Interviewer: How does a binder grip a surface crowded with carboxylates, where exposed leucines offer only small hydrophobic footholds? That is the problem posed by this bacterial acyl carrier protein.

The target sequence: MSTIAERVIKIVAEQLGVKEEEVTREKSFADDLGADELSIREILKAVEDEFDLKITRDGDDLDQTLSEDEARLSTVQAVIGYVNEHKA

The starting minibinder, 91 residues long: EPLLSDKVRRYKVKFYYEIIRALGKQIRKYPRILGRRALREARRLLRAAEHIVRTKGEAGRMTQSDAARFRKTIRRLIRILKRARRIAARQ

A model of the two together, with the target as the first chain:
Amino acid sequence: MSTIAERVIKIVAEQLGVKEEEVTREKSFADDLGADELSIREILKAVEDEFDLKITRDGDDLDQTLSEDEARLSTVQAVIGYVNEHKA
Amino acid sequence: EPLLSDKVRRYKVKFYYEIIRALGKQIRKYPRILGRRALREARRLLRAAEHIVRTKGEAGRMTQSDAARFRKTIRRLIRILKRARRIAARQ
């Protein structure tokens, strides 16, 4: 049975098309994994579906919500922590 | 280049249609601020992004390169909208 961290890491690797060993908890999506704000939102949407959570914000202006979500959840650990807090 | 797994492709297709719908609404919100040229380009970019999803995503033939082309197209559209927002904020 996979931990929440292992499941999140797998999603990140799958969505970005990188090897799982490249994805570690401390990695920044933008700075370390080369993800843009769209890729980050893709990952968050996949995590929402995996854990049946609501992570991304709805709003009238997508460009604004992308930036806000990136600021909140900029690292792999931030996403793992969010899932742990809200799934429990 | 390998195809995306069905799981990854399904998530991307769902997400990409949400992006297309959201940006379509946003473009209609700002037509006067954008101006004719920028509005035409924004609409062109949105149509190009939708074409990728229809021809690659729905057909089950999407690769990471196809996804990157979608994101690049959408980033160009977002830059147009960010510029319009900055202009509106000064008024």

Designer: It begins by laying its first and third helices against that surface. Every structure and outcome here is computed rather than measured. Each mutant is compared with the parent, the best design so far, and substitutions are always in the binder.

Interviewer: Take K12→R. In the first helix, K12 hydrogen bonds to the backbone of target Q15 and forms a salt bridge with target E42.

Designer: That is predicted to bind much worse. Arginine keeps both interactions and adds contact with the same residues, while binder Y30 stops packing on target D61. The contacts don't explain so large a loss.

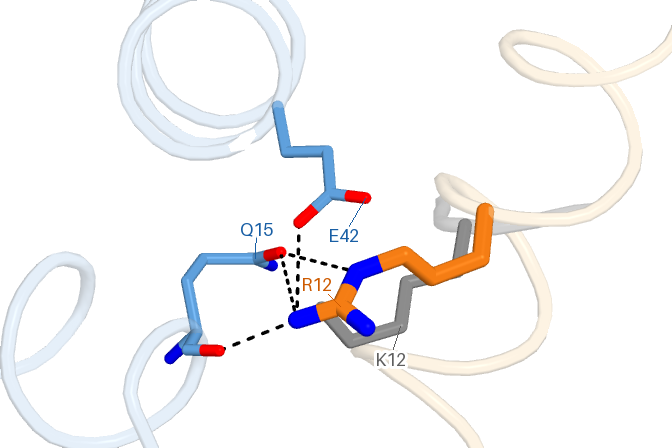
K12→R beside target Q15 and E42, with the old side chain gray, the new one orange and target residues blue. Here and below, any dashes link polar atoms that lie close in one sampled model; the text follows the consensus of the predictions, so the two can differ.

Interviewer: What about Y16→S, where the tyrosine only grazes target E42?

Designer: The substitution is expected to enhance affinity, so this mutant becomes the parent. Serine makes no steady contact, but neighboring binder F15 now reaches target L38. Removing bulk may let the phenylalanine settle differently, though some contacts elsewhere disappear.

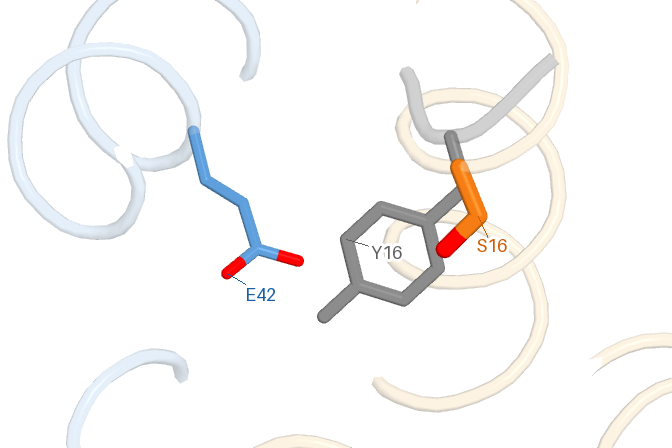
Y16→S near target E42.

Interviewer: Consider L23→I + R71→M. L23 rests on target L62. R71, in the third helix, pairs with target D36, lies against L38 and S39, and hydrogen bonds to S39.

Designer: Predicted binding is far worse, with no reliable bound arrangement. Methionine cannot reproduce arginine's polar interactions, and isoleucine branches closer to the backbone than leucine. Either could be responsible.

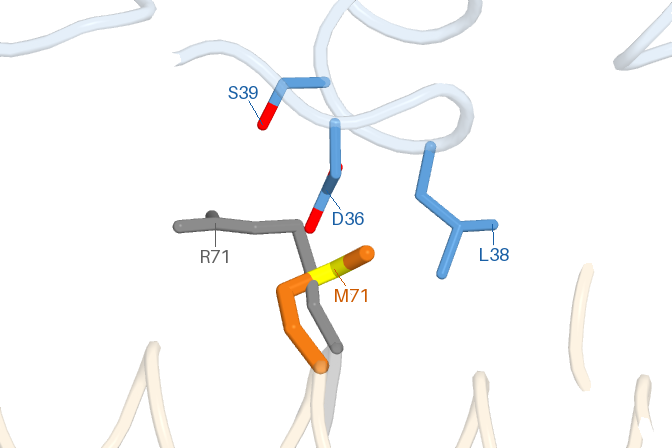
R71→M, overlaid on the parent's pose, with target D36, L38 and S39.

Interviewer: And L23→R + R75→Y? That changes the leucine against target L62 and an arginine paired with target D36.

Designer: Together they are expected to reduce affinity sharply. R23 still touches L62 and hydrogen bonds to the target backbone at D60 and D61. Y75 hydrogen bonds to D36 and packs on it and on target L38 and Q64. However, the salt bridge is gone and binder I19 leaves L62, losses the new contacts may not repay.

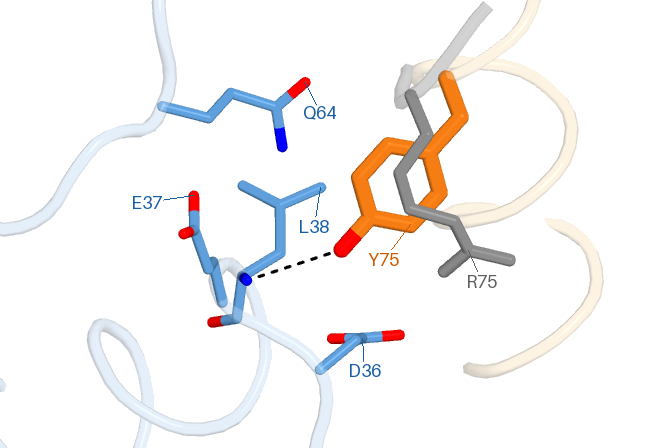
R75→Y among target D36, E37, L38 and Q64.

Interviewer: How does R75→L + R85→E fare? In the third helix, R75 pairs with target D36, and R85 with target D61 and D63.

Designer: It is predicted to bind far worse, and the model cannot place it convincingly. Removing both positive charges and adding a negative one plausibly leaves this helix poorly matched to the aspartates.

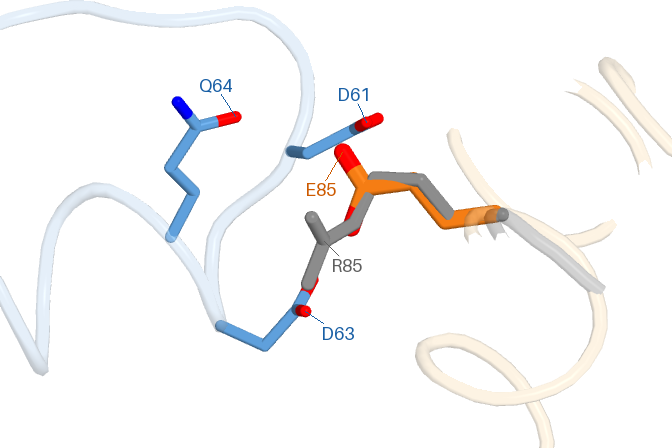
R85→E, superimposed on the parent's pose, with target D61, D63 and Q64.

Interviewer: Next is Y11→R + P31→A. Y11 packs on target A46 and D49 and hydrogen bonds to D49, while P31 has no lasting target contact.

Designer: This mutant is predicted to bind better and takes over as parent. R11 stays against A46 and forms salt bridges with target D49 and E50, a natural fit for that acidic patch. A31 makes no steady contact, but alanine may favor the helix, so the credit can't be divided.

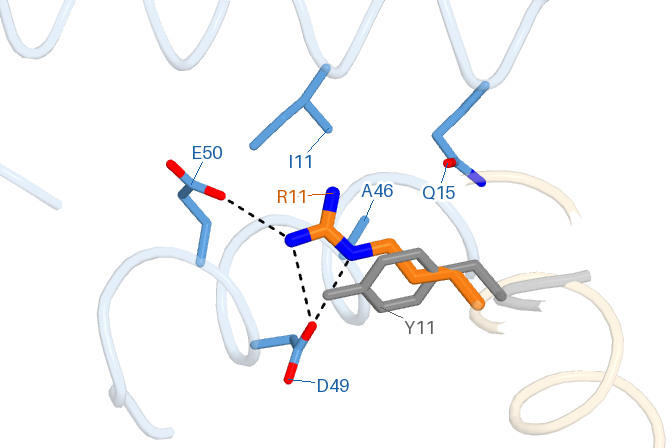
Y11→R with target I11, Q15, A46, D49 and E50.

Interviewer: What happens with F15→L + S16→Y? F15 lies across target L38, R41, E42 and K45, and S16 makes no steady contact.

Designer: The pair is expected to enhance affinity, and both are carried forward. L15 gives up L38 but keeps the others, whose side chains offer nonpolar stretches beneath their charged tips. The restored Y16 packs on E42 and hydrogen bonds to it. Since removing this tyrosine was favorable beside phenylalanine, its value may depend on having a smaller neighbor.

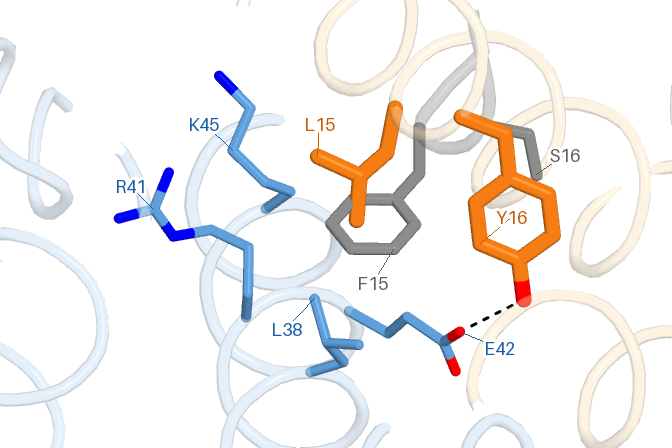
F15→L + S16→Y with target L38, R41, E42 and K45.

Interviewer: Then L15→P + Q26→N. L15 covers target R41, E42 and K45, while Q26 touches target D61 and hydrogen bonds to the backbone of L62.

Designer: Expected affinity falls steeply, and no dependable pose emerges. Proline lacks the backbone NH that a helix relies on and probably distorts this one. The shorter asparagine may also fail to reach its partner.

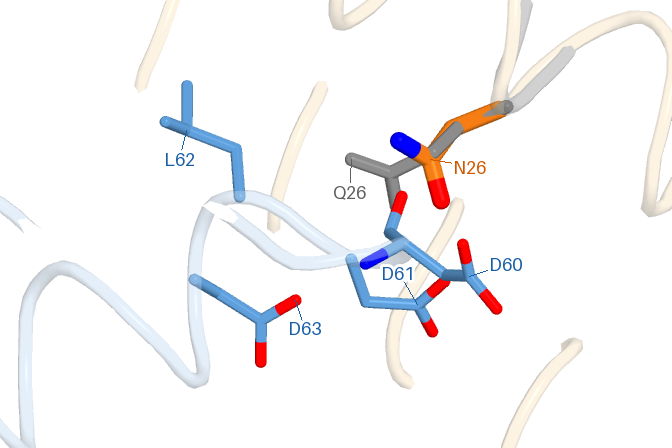
Q26→N, placed on the parent's pose, with target D60, D61, L62 and D63.

Interviewer: What of K12→L + Y30→F? K12 hydrogen bonds to target Q15 and pairs with E42. Y30 packs on target D61 and hydrogen bonds to it.

Designer: The mutant is predicted to bind worse. L12 retains only packing on E42, and F30 has no steady contact. Both substitutions remove groups that bond to the target, which probably accounts for the decline.

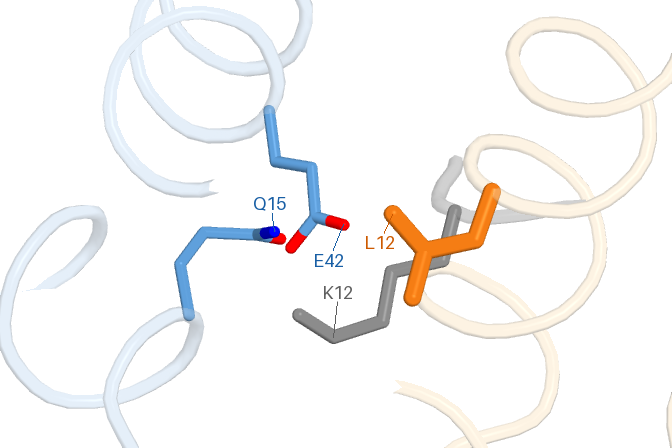
K12→L beside target Q15 and E42.

Interviewer: Suppose I19→R + L23→I, where both original residues sit against target L62.

Designer: That is expected to reduce affinity greatly. R19 merely brushes target L38, and I23 loses steady contact. Binder Q26 and L81 now touch L62, but apparently cannot replace the original hydrophobic cover. Binder E18 also loses its salt bridge to target K45.

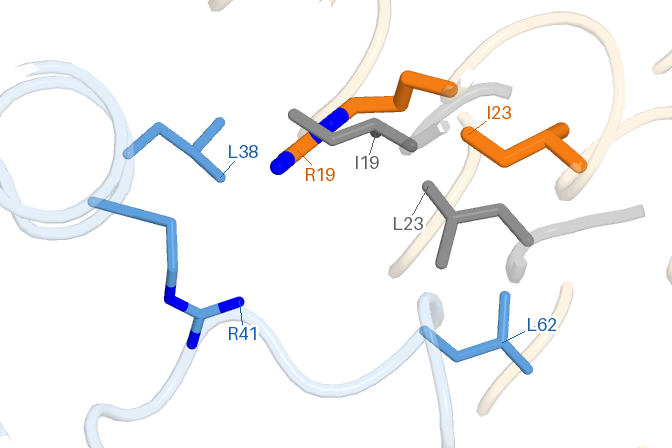
I19→R + L23→I with target L38, R41 and L62.

Interviewer: How about R11→V + I74→V? R11 touches target A46 and pairs with D49 and E50, and I74 leans on target L38 from the third helix.

Designer: Predicted affinity is about the same, so the parent stays. V11 packs on target K45 and A46, V74 still reaches L38, and binder V8 gains contact with target Q15. Packing may offset the lost salt bridges, which suggests that position 11 need not be charged.

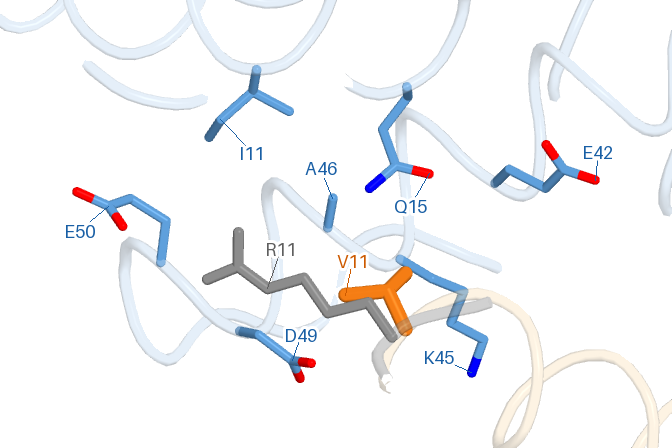
R11→V with target I11, Q15, E42, K45, A46, D49 and E50.

Interviewer: And E18→Q + L23→F? E18 forms a salt bridge with target K45, and L23 contacts target L62.

Designer: The model expects essentially unchanged binding, and neither is kept. Q18 hardly reaches K45, while F23 packs on target L62 and D63. The ring seems to fit, although a gain there could be masking a loss at position 18.

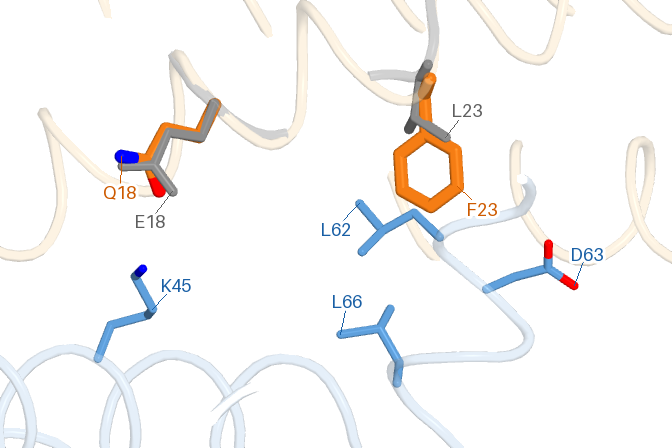
E18→Q + L23→F with target K45, L62, D63 and L66.

Interviewer: Take Y30→S alone, replacing the tyrosine that packs on and hydrogen bonds to target D61.

Designer: It is predicted to bind about as well as the parent, which remains. Serine loses the contact, but binder Q26 gains hydrogen bonds to target D61 and D63, perhaps compensating. Y30 looks dispensable, which hints that losing K12 mattered more in K12→L + Y30→F.

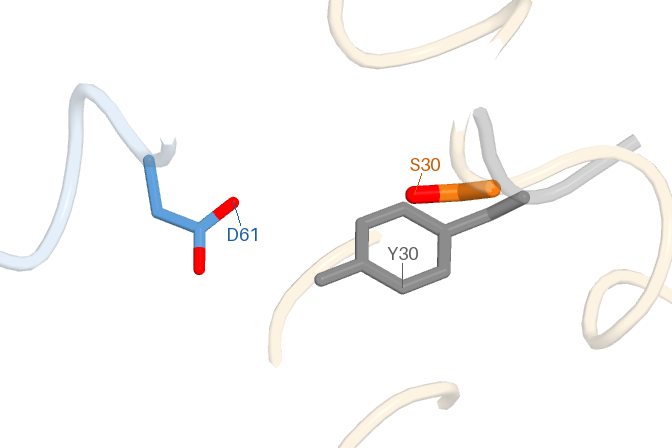
Y30→S near target D61.

Interviewer: What about R71→P? In this parent, R71 pairs with target D36 and E42, packs on L38 and S39, and hydrogen bonds to S39.

Designer: A large drop in affinity is predicted. Proline keeps only the L38 contact. This mutant isolates position 71, though it may both remove a polar network and strain the helix.

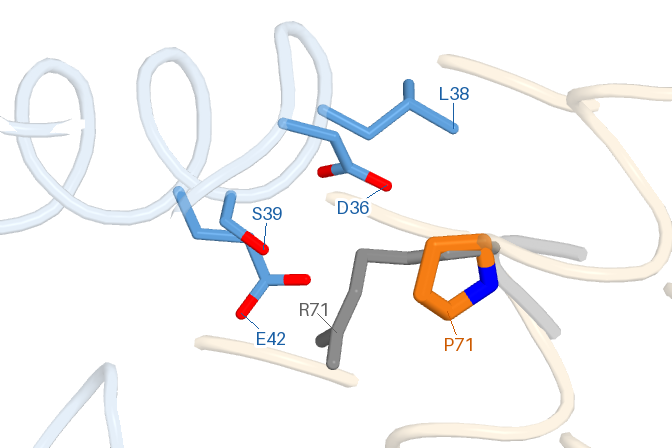
R71→P with target D36, L38, S39 and E42.

Interviewer: Consider K12→R + L15→F. K12 engages target Q15 and E42, and L15 lies on target R41, E42 and K45.

Designer: This is predicted to bind much worse. R12 keeps the salt bridge and the backbone hydrogen bond, and F15 touches the same residues as leucine. But binder Y16 loses its hydrogen bond to E42, and binder R11 its salt bridge to target E50. The larger side chains may crowd their neighbors, consistent with the earlier poor prediction for K12→R alone.

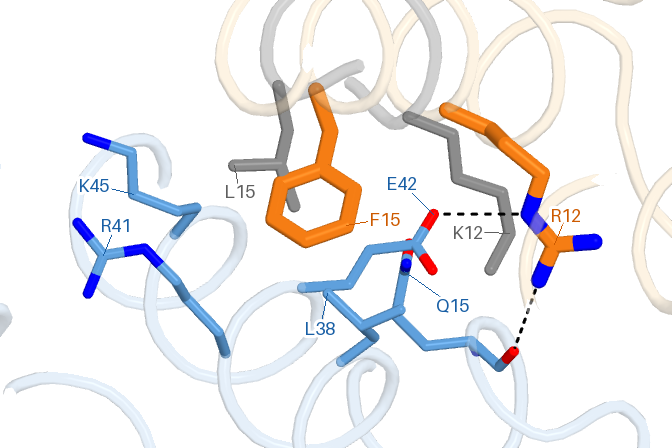
K12→R + L15→F with target Q15, L38, R41, E42 and K45.

Interviewer: How does K7→R + R75→K do? K7, in the first helix, only skims target E50, and R75 pairs with target D36.

Designer: Expected affinity hardly moves, and the parent is retained. K75 preserves the salt bridge, suggesting that either positive side chain serves there. R7 pairs with target E14 but also approaches target K10, so attraction and repulsion may cancel.

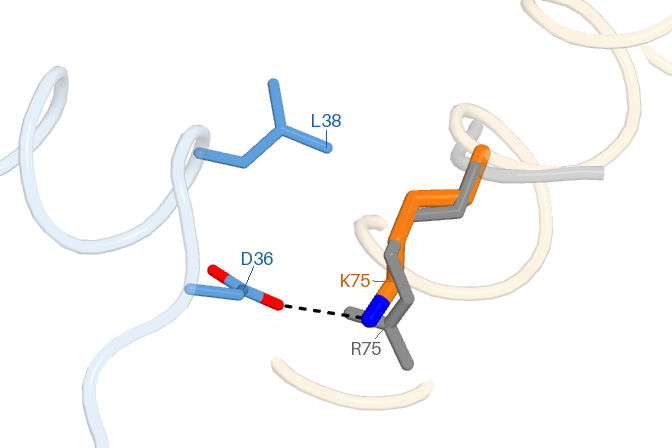
R75→K with target D36 and L38.

Interviewer: And R71→N + R85→E? R71 spans target D36, L38, S39 and E42. R85 pairs with target D61 and D63 and touches Q64.

Designer: The combination is expected to reduce affinity severely. N71 retains only packing on L38, and E85 puts a negative charge near D61. Lost attraction and added repulsion are the likely causes, in unknown proportions.

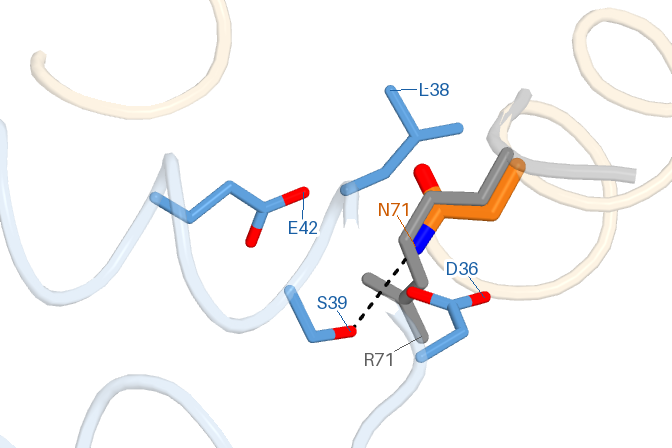
R71→N with target D36, L38, S39 and E42.

Interviewer: Which design comes out best overall?

Designer: The one carrying Y11→R + F15→L + P31→A, with Y16 restored. It is predicted to bind far better than the start, with a confidently modelled interface.

Its sequence: EPLLSDKVRRRKVKLYYEIIRALGKQIRKYARILGRRALREARRLLRAAEHIVRTKGEAGRMTQSDAARFRKTIRRLIRILKRARRIAARQ

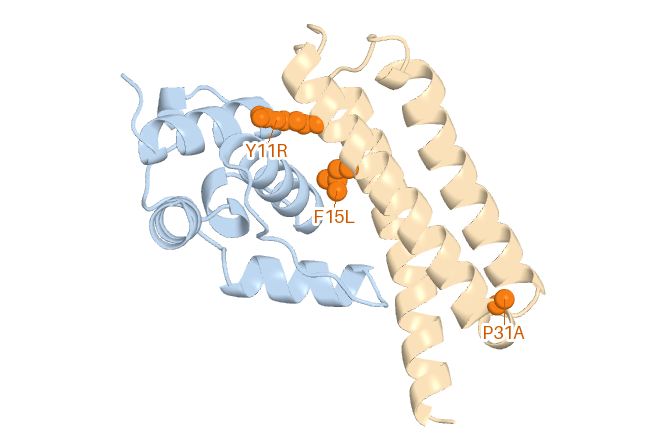
The whole final complex, with the target pale blue, the binder pale orange and side chains that differ from the start as orange spheres.

Interviewer: So what does this target want from a binder?

Designer: The predictions favor positive charges placed around a small hydrophobic contact area. On the third helix, that means arginine at 71 for target D36, S39 and E42, arginine or lysine at 75 for D36, and probably arginine at 85 for D61 and D63. On the first helix, they favor lysine at 12 for target Q15 and E42, with leucine at 15 beside tyrosine at 16.

Target L62 appears to want hydrophobic cover from isoleucine at 19 and leucine or phenylalanine at 23, while isoleucine or valine at 74 meets target L38. Arginine at 11 suits target D49 and E50, though positions 11, 18 and 30 seem more forgiving.

The predictions argue against arginine at 12 and replacing R71. Mutants with combined substitutions also caution against proline at 15, arginine at 19 or 23, isoleucine at 23, and a negative charge facing the target's aspartates. Even on this acidic surface, a positive side chain is favored only where its shape and position fit.